# Side-chain requirements of a minibinder against a Burkholderiales Hpt domain

A single histidine stands out in the largely helical site studied here, on an Hpt domain-containing protein from Burkholderiales. It shares the surface with serines, threonines, leucines and several basic residues. All structures and binding effects described below come from computation, and none is an experimental observation.

Target sequence: MTIVSVASFEDESEVLDRTSLAKLAQLDPSGQSRLVERVLTTYQGSLARLRQQIVVGGVGADPSALRMGVHTLKSSSASIGALQLSQLCAEVEQTLREGRTEQLPGLVAQLQREADRVDAAVRRLMAV

Starting minibinder, 75 residues: KMSKRERILELLLSLYEAILHDFDEDVPEKYAKELEEELKDADEEFYDMVREELEFMLRIYRRNLRSFRRRRRRR

Structure prediction before any mutation:
């Protein structure tokens, strides 16, 4: 027996909570306005930009850039149902607020790995 | 030329774009007000769904803005 579903657990529903996107799809049931596609395309651009900002801030060079980057990514990820990524952004914010900078490299690495999963999930959804 | 529903969807998309790109602008509030005006007298299921989506997005946006504005709310 192949444990494919466990070993390759890249299901879009696990990375993206489908409730948010399903509501958008119901507003444009014919797809004529391409509402979901346009929201996801906008998110892709924002994700790429904010990830770069987080990389710069996360090396310890600019805590303000890191804070601003994760603050924006938290809300943008929540808006499309990327709830784990949004939660990781919130944890970085809290770590910065509490001054626990020794924990930042690990949290930022987790954040970037989850962002990869979100990016892949979004690309997979748009491929159909 | 756009129908009312198409206008509402364009406004909703504009709100998404504003939230996804803008942290410190009043642009999200502008689009939210325009959406509220378009929804004012409507009671069809479509408009209720848009109201739910608007409330969802504003909750996300305003929760984040409230965190930022705590330092600015001293009277």
């Amino acid at each position: 027996m192949t444990i494919v579903s466990v070993a390759s657990f890249e299901d879009e529903s696990e990375v993206l909570d489908r409730t948010s996107l399903a509501k958008l799809a119901q507003l444009d049931p014919s797809g004529q306005s391409r509402l979901v596609e346009r929201v996801l395309t906008t998110y892709q651009g924002s994700l790429a930009r904010l990830r770069q900002q987080i990389v710069v801030g996360g090396v310890g060079a600019d805590p303000s850039a890191l804070r601003m980057g994760v603050h924006t990514l938290k809300s943008s990820s929540a808006s499309i149902g990327a709830l784990q990524l949004s939660q990781l952004c919130a944890e970085v914010e809290q770590t910065l607020r509490e001054g626990r900078t020794e924990q930042l490299p690990g949290l930022v690495a987790q954040l970037q790995r989850e962002a990869d999963r979100v990016d892949a999930a979004v690309r997979r959804l748009m491929a159909v | 030329k756009m129908s009312k529903r198409e206008r509402i969807l364009e406004l909703l998309l504009s709100l998404y774009e504003a939230i996804l790109h803008d942290f410190d602008e009043d642009v999200p509030e502008k689009y939210a007000k325009e959406l509220e005006e378009e929804l004012k007298d409507a009671d069809e299921e479509f408009y209720d769904m848009v109201r739910e989506e608007l409330e969802f997005m504003l909750r996300i946006y305003r929760r984040n803005l409230r965190s930022f504005r705590r330092r600015r709310r001293r009277r």

The binder's first helix lies against target R38, V39 and T42, while its third runs from target L27 past S79 to H71.

## 1. L9F/M49E/E53Y

With L9F/M49E/E53Y, the modelled interaction gets much weaker than in the starting design. Originally, binder L9 grazes target L27, D28, S33 and L35, and binder M49 and E53 both rest against L27. The variant has no reliable bound arrangement, so no single change can be blamed.

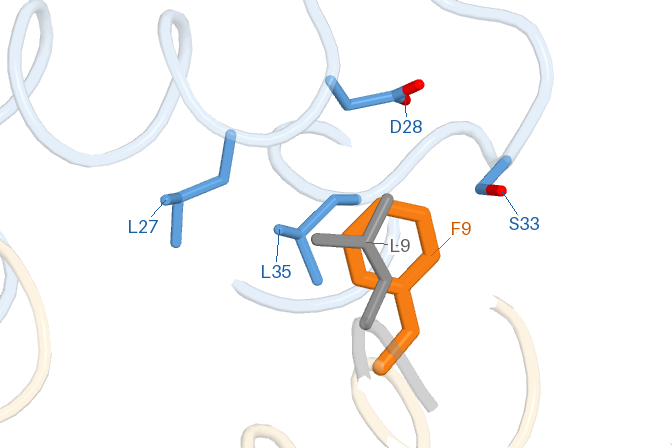
L9F beside target L27, D28, S33 and L35, with the old side chain gray, the new one orange and target residues blue. Throughout, dashed lines are the polar contacts of just the one model drawn; the text goes by what most predictions agree on, which may be fewer bonds.

## 2. L13Y/F46Y/N64S

L13Y/F46Y/N64S is predicted to bind more tightly and becomes the current lead. In helix 1, Y13 keeps the leucine's packing against target R38 and V39 and adds a hydrogen bond to T42. In helix 3, Y46 still covers target L27 and now bonds to its backbone, while S64 hydrogen-bonds to target H71 and S75 but gives up the asparagine's packing and its bond to K74. The tyrosines plausibly help by adding polar anchors to existing packing, although the three contributions cannot be separated.

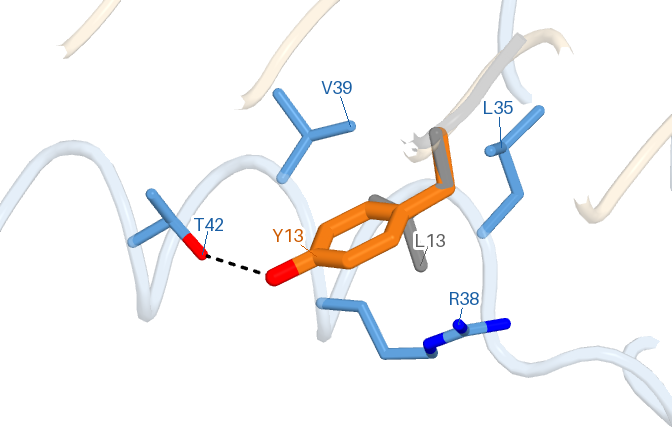
L13Y with target L35, R38, V39 and T42.

## 3. R5V/E53P/F68Y

R5V/E53P/F68Y brings a large predicted loss. Binder position 5 has no lasting contact in either form, and Y68 loses the phenylalanine's contact with target H71. P53 meets target K23, Q26 and L27 but leaves L24. Proline lacks a backbone amide hydrogen and may distort helix 3.

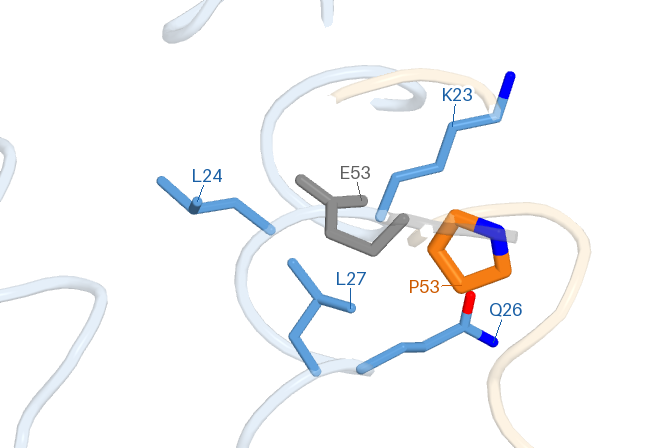
E53P with target K23, L24, Q26 and L27.

## 4. L9F/Y13V/R71M

Computed binding goes down sharply with L9F/Y13V/R71M. In the current lead, L9 sits against target L27, D28 and S33, whereas binder R71 has no steady partner. The variant cannot be placed with confidence; phenylalanine may crowd the target loop, and valine cannot supply the tyrosine's bond to target T42.

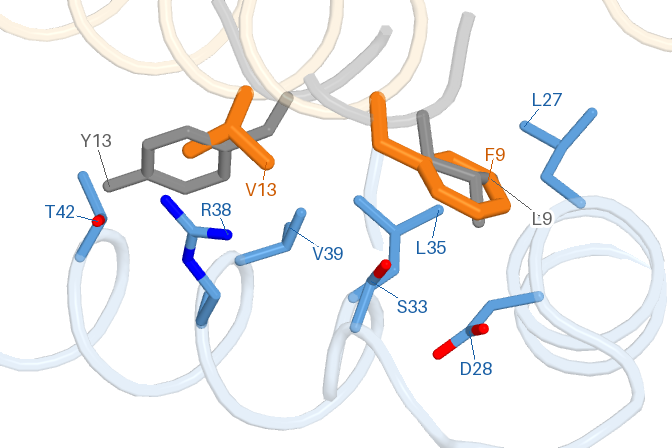
L9F and Y13V with target L27, D28, S33, R38, V39 and T42.

## 5. Y13K

Y13K is computed to be unfavorable. The lysine bonds to the backbone of target S33 and lies along L35 and R38, abandoning V39 and T42. It also brings a positive charge near target R38, whose salt bridge moves from binder E10 to E17. The new contacts apparently fail to replace the ring and its hydroxyl.

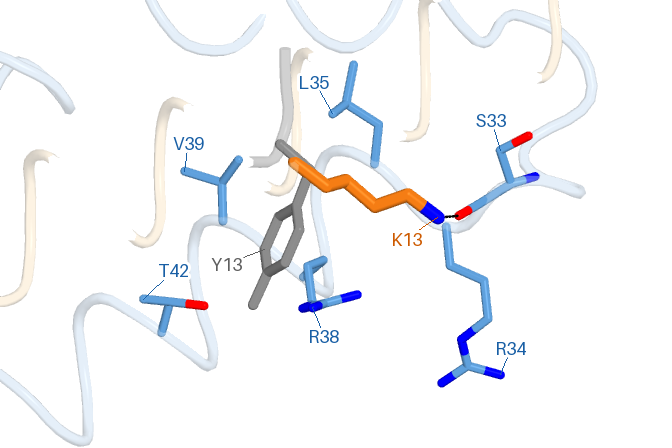
Y13K with target S33, L35, R38, V39 and T42.

## 6. E53Q

E53Q leaves computed binding essentially unchanged and is not carried forward. Glutamate packs against target L24 and L27, and glutamine retains L27. Since the two are similar in length, the negative charge seems dispensable.

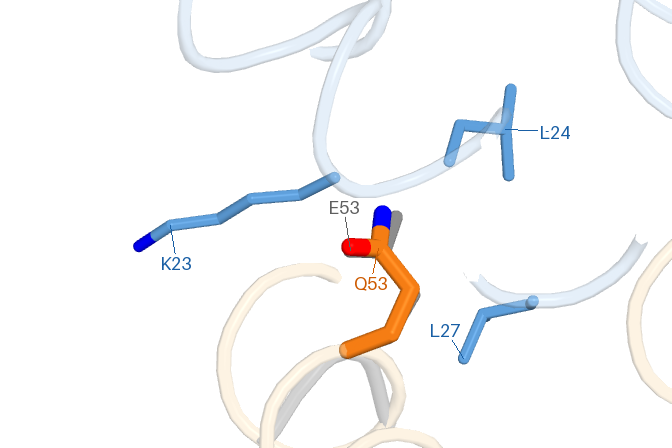
E53Q with target K23, L24 and L27.

## 7. F56Y

The F56Y variant is predicted to bind more weakly. This helix 3 residue exchanges packing against target S79 for a hydrogen bond to the backbone of A78, and binder I60 also loses S79. Covering that serine may be worth more than the added bond.

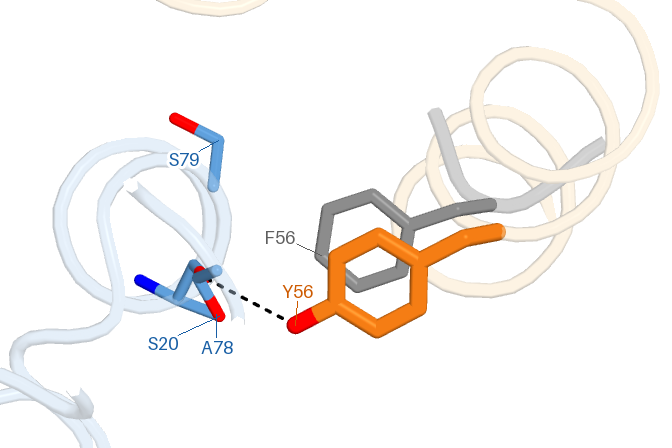
F56Y with target S20, A78 and S79.

## 8. L9N/E10Y/F56T

A large predicted loss follows L9N/E10Y/F56T. The changes remove the leucine beside target L27, the charge that pairs with R38 and the ring over S79. No dependable complex emerges to show which matters most.

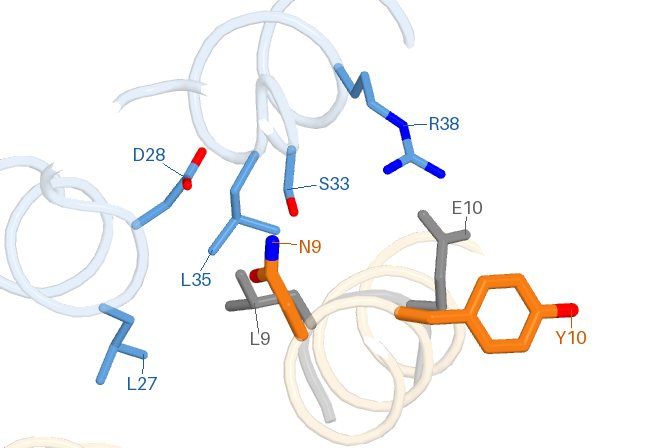
L9N and E10Y, laid onto the earlier design's pose, with target L27, D28, S33, L35 and R38.

## 9. D22E

D22E makes the modelled interaction weaker. From the binder loop after helix 1, aspartate both touches and hydrogen-bonds to target T72. Glutamate keeps only the packing, suggesting that its extra methylene carries the carboxylate out of position.

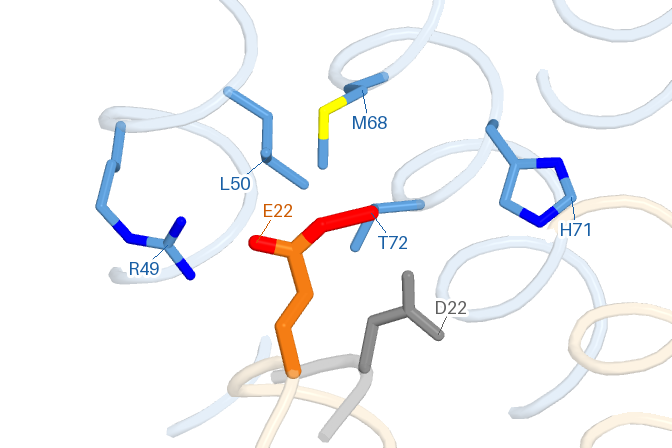
D22E with target R49, M68, H71 and T72.

## 10. S67M

Computed binding falls with S67M. Late in helix 3, the serine only brushes target H71 and K74, whereas methionine settles against H71. A distant bond from binder H21 to target R49 disappears, as it does with Y13K, F56Y and D22E, but the local contacts do not explain the loss.

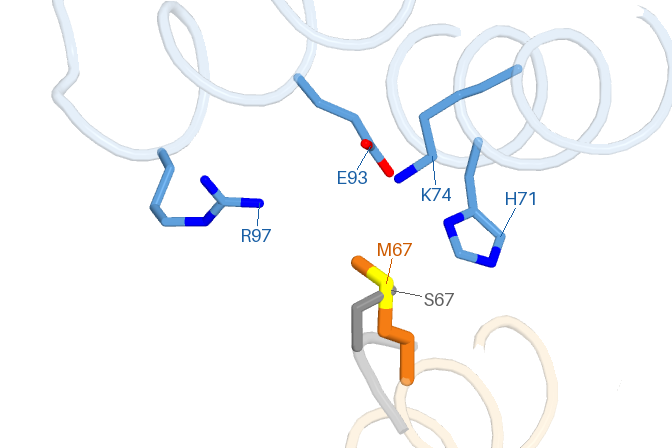
S67M with target H71, K74, E93 and R97.

## 11. L9V/Y46R/E53D

L9V/Y46R/E53D is computed to be strongly unfavorable. All three original residues contact target L27, and the variant finds no convincing pose. Shortening two side chains and replacing a ring with a charge probably dismantles the enclosure around that leucine.

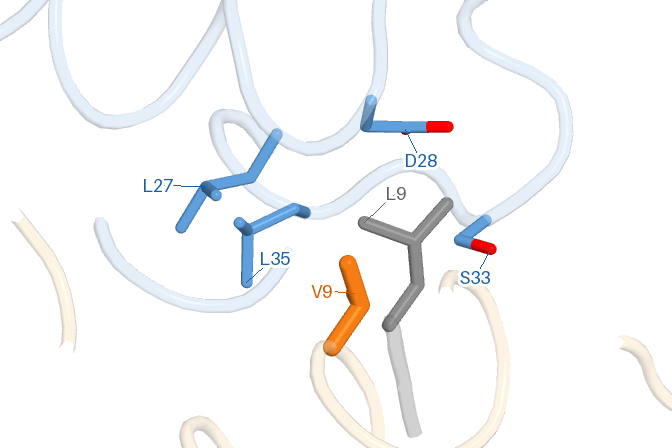
L9V with target L27, D28, S33 and L35.

## 12. L20K

L20K is predicted to bind far more weakly. Binder L20, in helix 1, nestles among target T42, Y43 and S76, with a backbone hydrogen bond to S46. Lysine loses these contacts and approaches the like charge of target R49, so this site appears to need a nonpolar occupant.

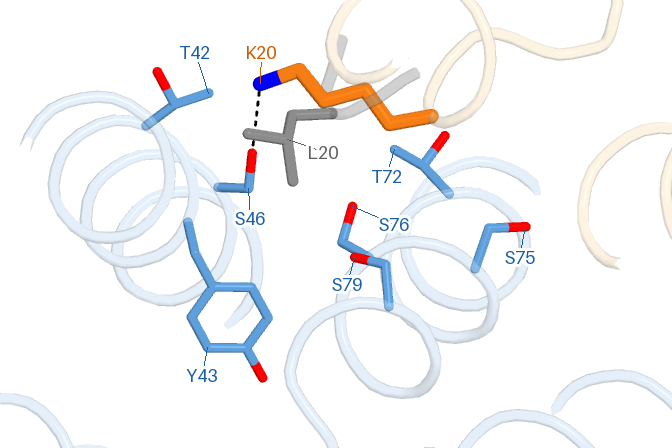
L20K with target T42, Y43, S46 and S76.

## 13. Y16A

Y16A yields a predicted gain and joins the current lead. The helix 1 tyrosine lies against target L24, V39 and S79, while alanine scarcely reaches V39. The contacts do not account for the gain; relief of crowding is one possibility.

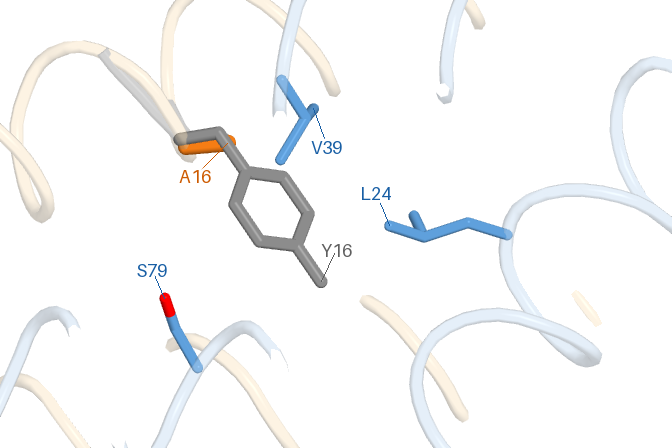
Y16A with target L24, V39 and S79.

## 14. E53G

The modelled interaction gets much weaker with E53G. Glycine has no side chain to lay against target L24 and L27, and the binder's placement becomes uncertain. Given that glutamine is tolerated, position 53 probably needs reach and helix stability more than charge.

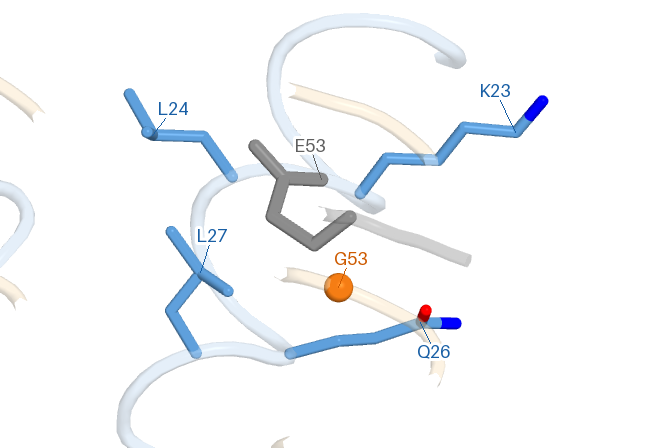
E53G with target K23, L24, Q26 and L27.

## 15. L9T/H21L/D26E

Computed binding goes up with L9T/H21L/D26E, and all three changes enter the current lead. T9 leaves target L27, stays against D28 and hydrogen-bonds to S33, a plausible match for this polar loop. L21 meets target T42 as the histidine does, and position 26, in helix 2, still has no steady contact. Binder L12 gains packing against target L27 and L35, as does binder L20 against target V39. No one change can be credited.

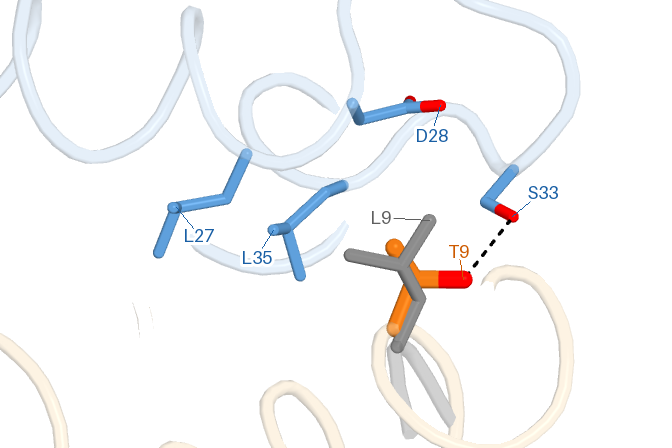
L9T with target L27, D28, S33 and L35.

## 16. M49E

M49E alone produces a large predicted loss. The helix 3 methionine rests on target L27, and with glutamate no reliable pose is found. A carboxylate likely suits this hydrophobic contact poorly, which may also contribute to the first variant's result.

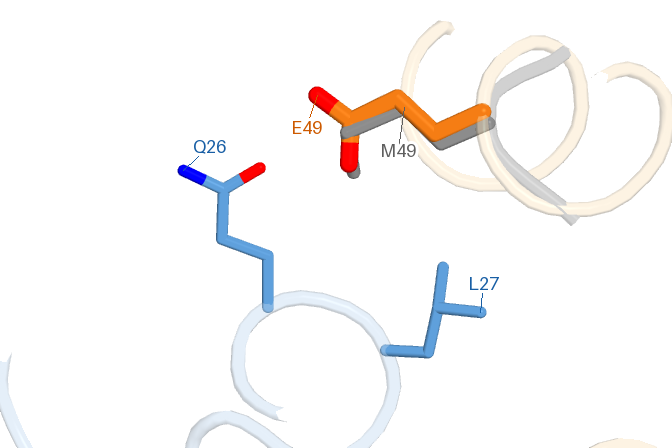
M49E, laid onto the earlier design's pose, with target Q26 and L27.

## 17. Y13Q

With Y13Q, the modelled interaction weakens greatly. Glutamine stays against target R38 and bonds to the backbone of V39, but loses the packing on V39 and the bond to T42. As with lysine, a flexible polar chain seems a poor substitute for tyrosine.

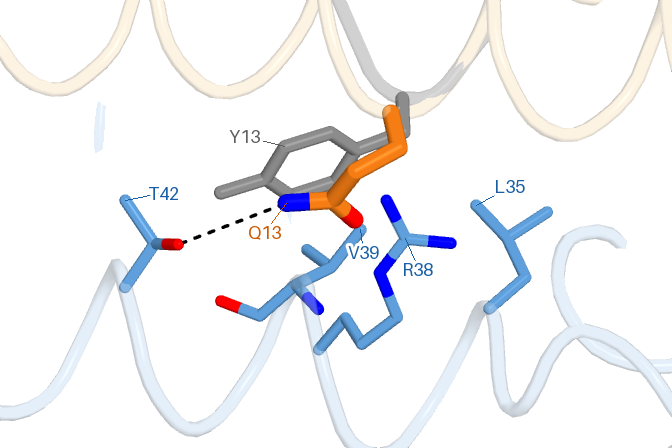
Y13Q with target L35, R38, V39 and T42.

## What the target favors

The best design is variant 15, which carries L9T/L13Y/Y16A/H21L/D26E/F46Y/N64S relative to the start. It is predicted to bind far more tightly than the starting design, with a confidently modelled interface.

Final sequence: KMSKRERITELLYSLAEAILLDFDEEVPEKYAKELEEELKDADEEYYDMVREELEFMLRIYRRSLRSFRRRRRRR

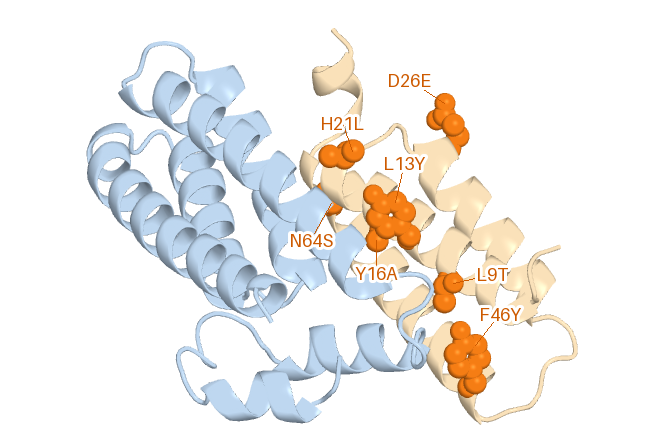
The final complex, with the target pale blue, the binder pale orange and side chains that differ from the start as orange spheres.

In binder helix 1, the predictions favor tyrosine at 13, spanning target R38, V39 and T42, leucine at 20 against target Y43 and S76, and alanine over tyrosine at 16. In the following loop, they prefer aspartate at 22 for bonding to target T72. In helix 3, they favor surrounding target L27 with a nonpolar residue at 49 and a long, helix-compatible one at 53, and covering target S79 with phenylalanine at 56. Binder T9, L21, Y46 and S64 are supported only in combination, and the retained salt bridge from binder E10 to target R38 is never tested alone.

The predictions argue against lysine at binder position 20, glutamate at 22 or 49, glycine and probably proline at 53, flexible polar residues at 13, tyrosine at 56 and methionine at 67. In these models, a new hydrogen bond is most promising when the packing around it survives.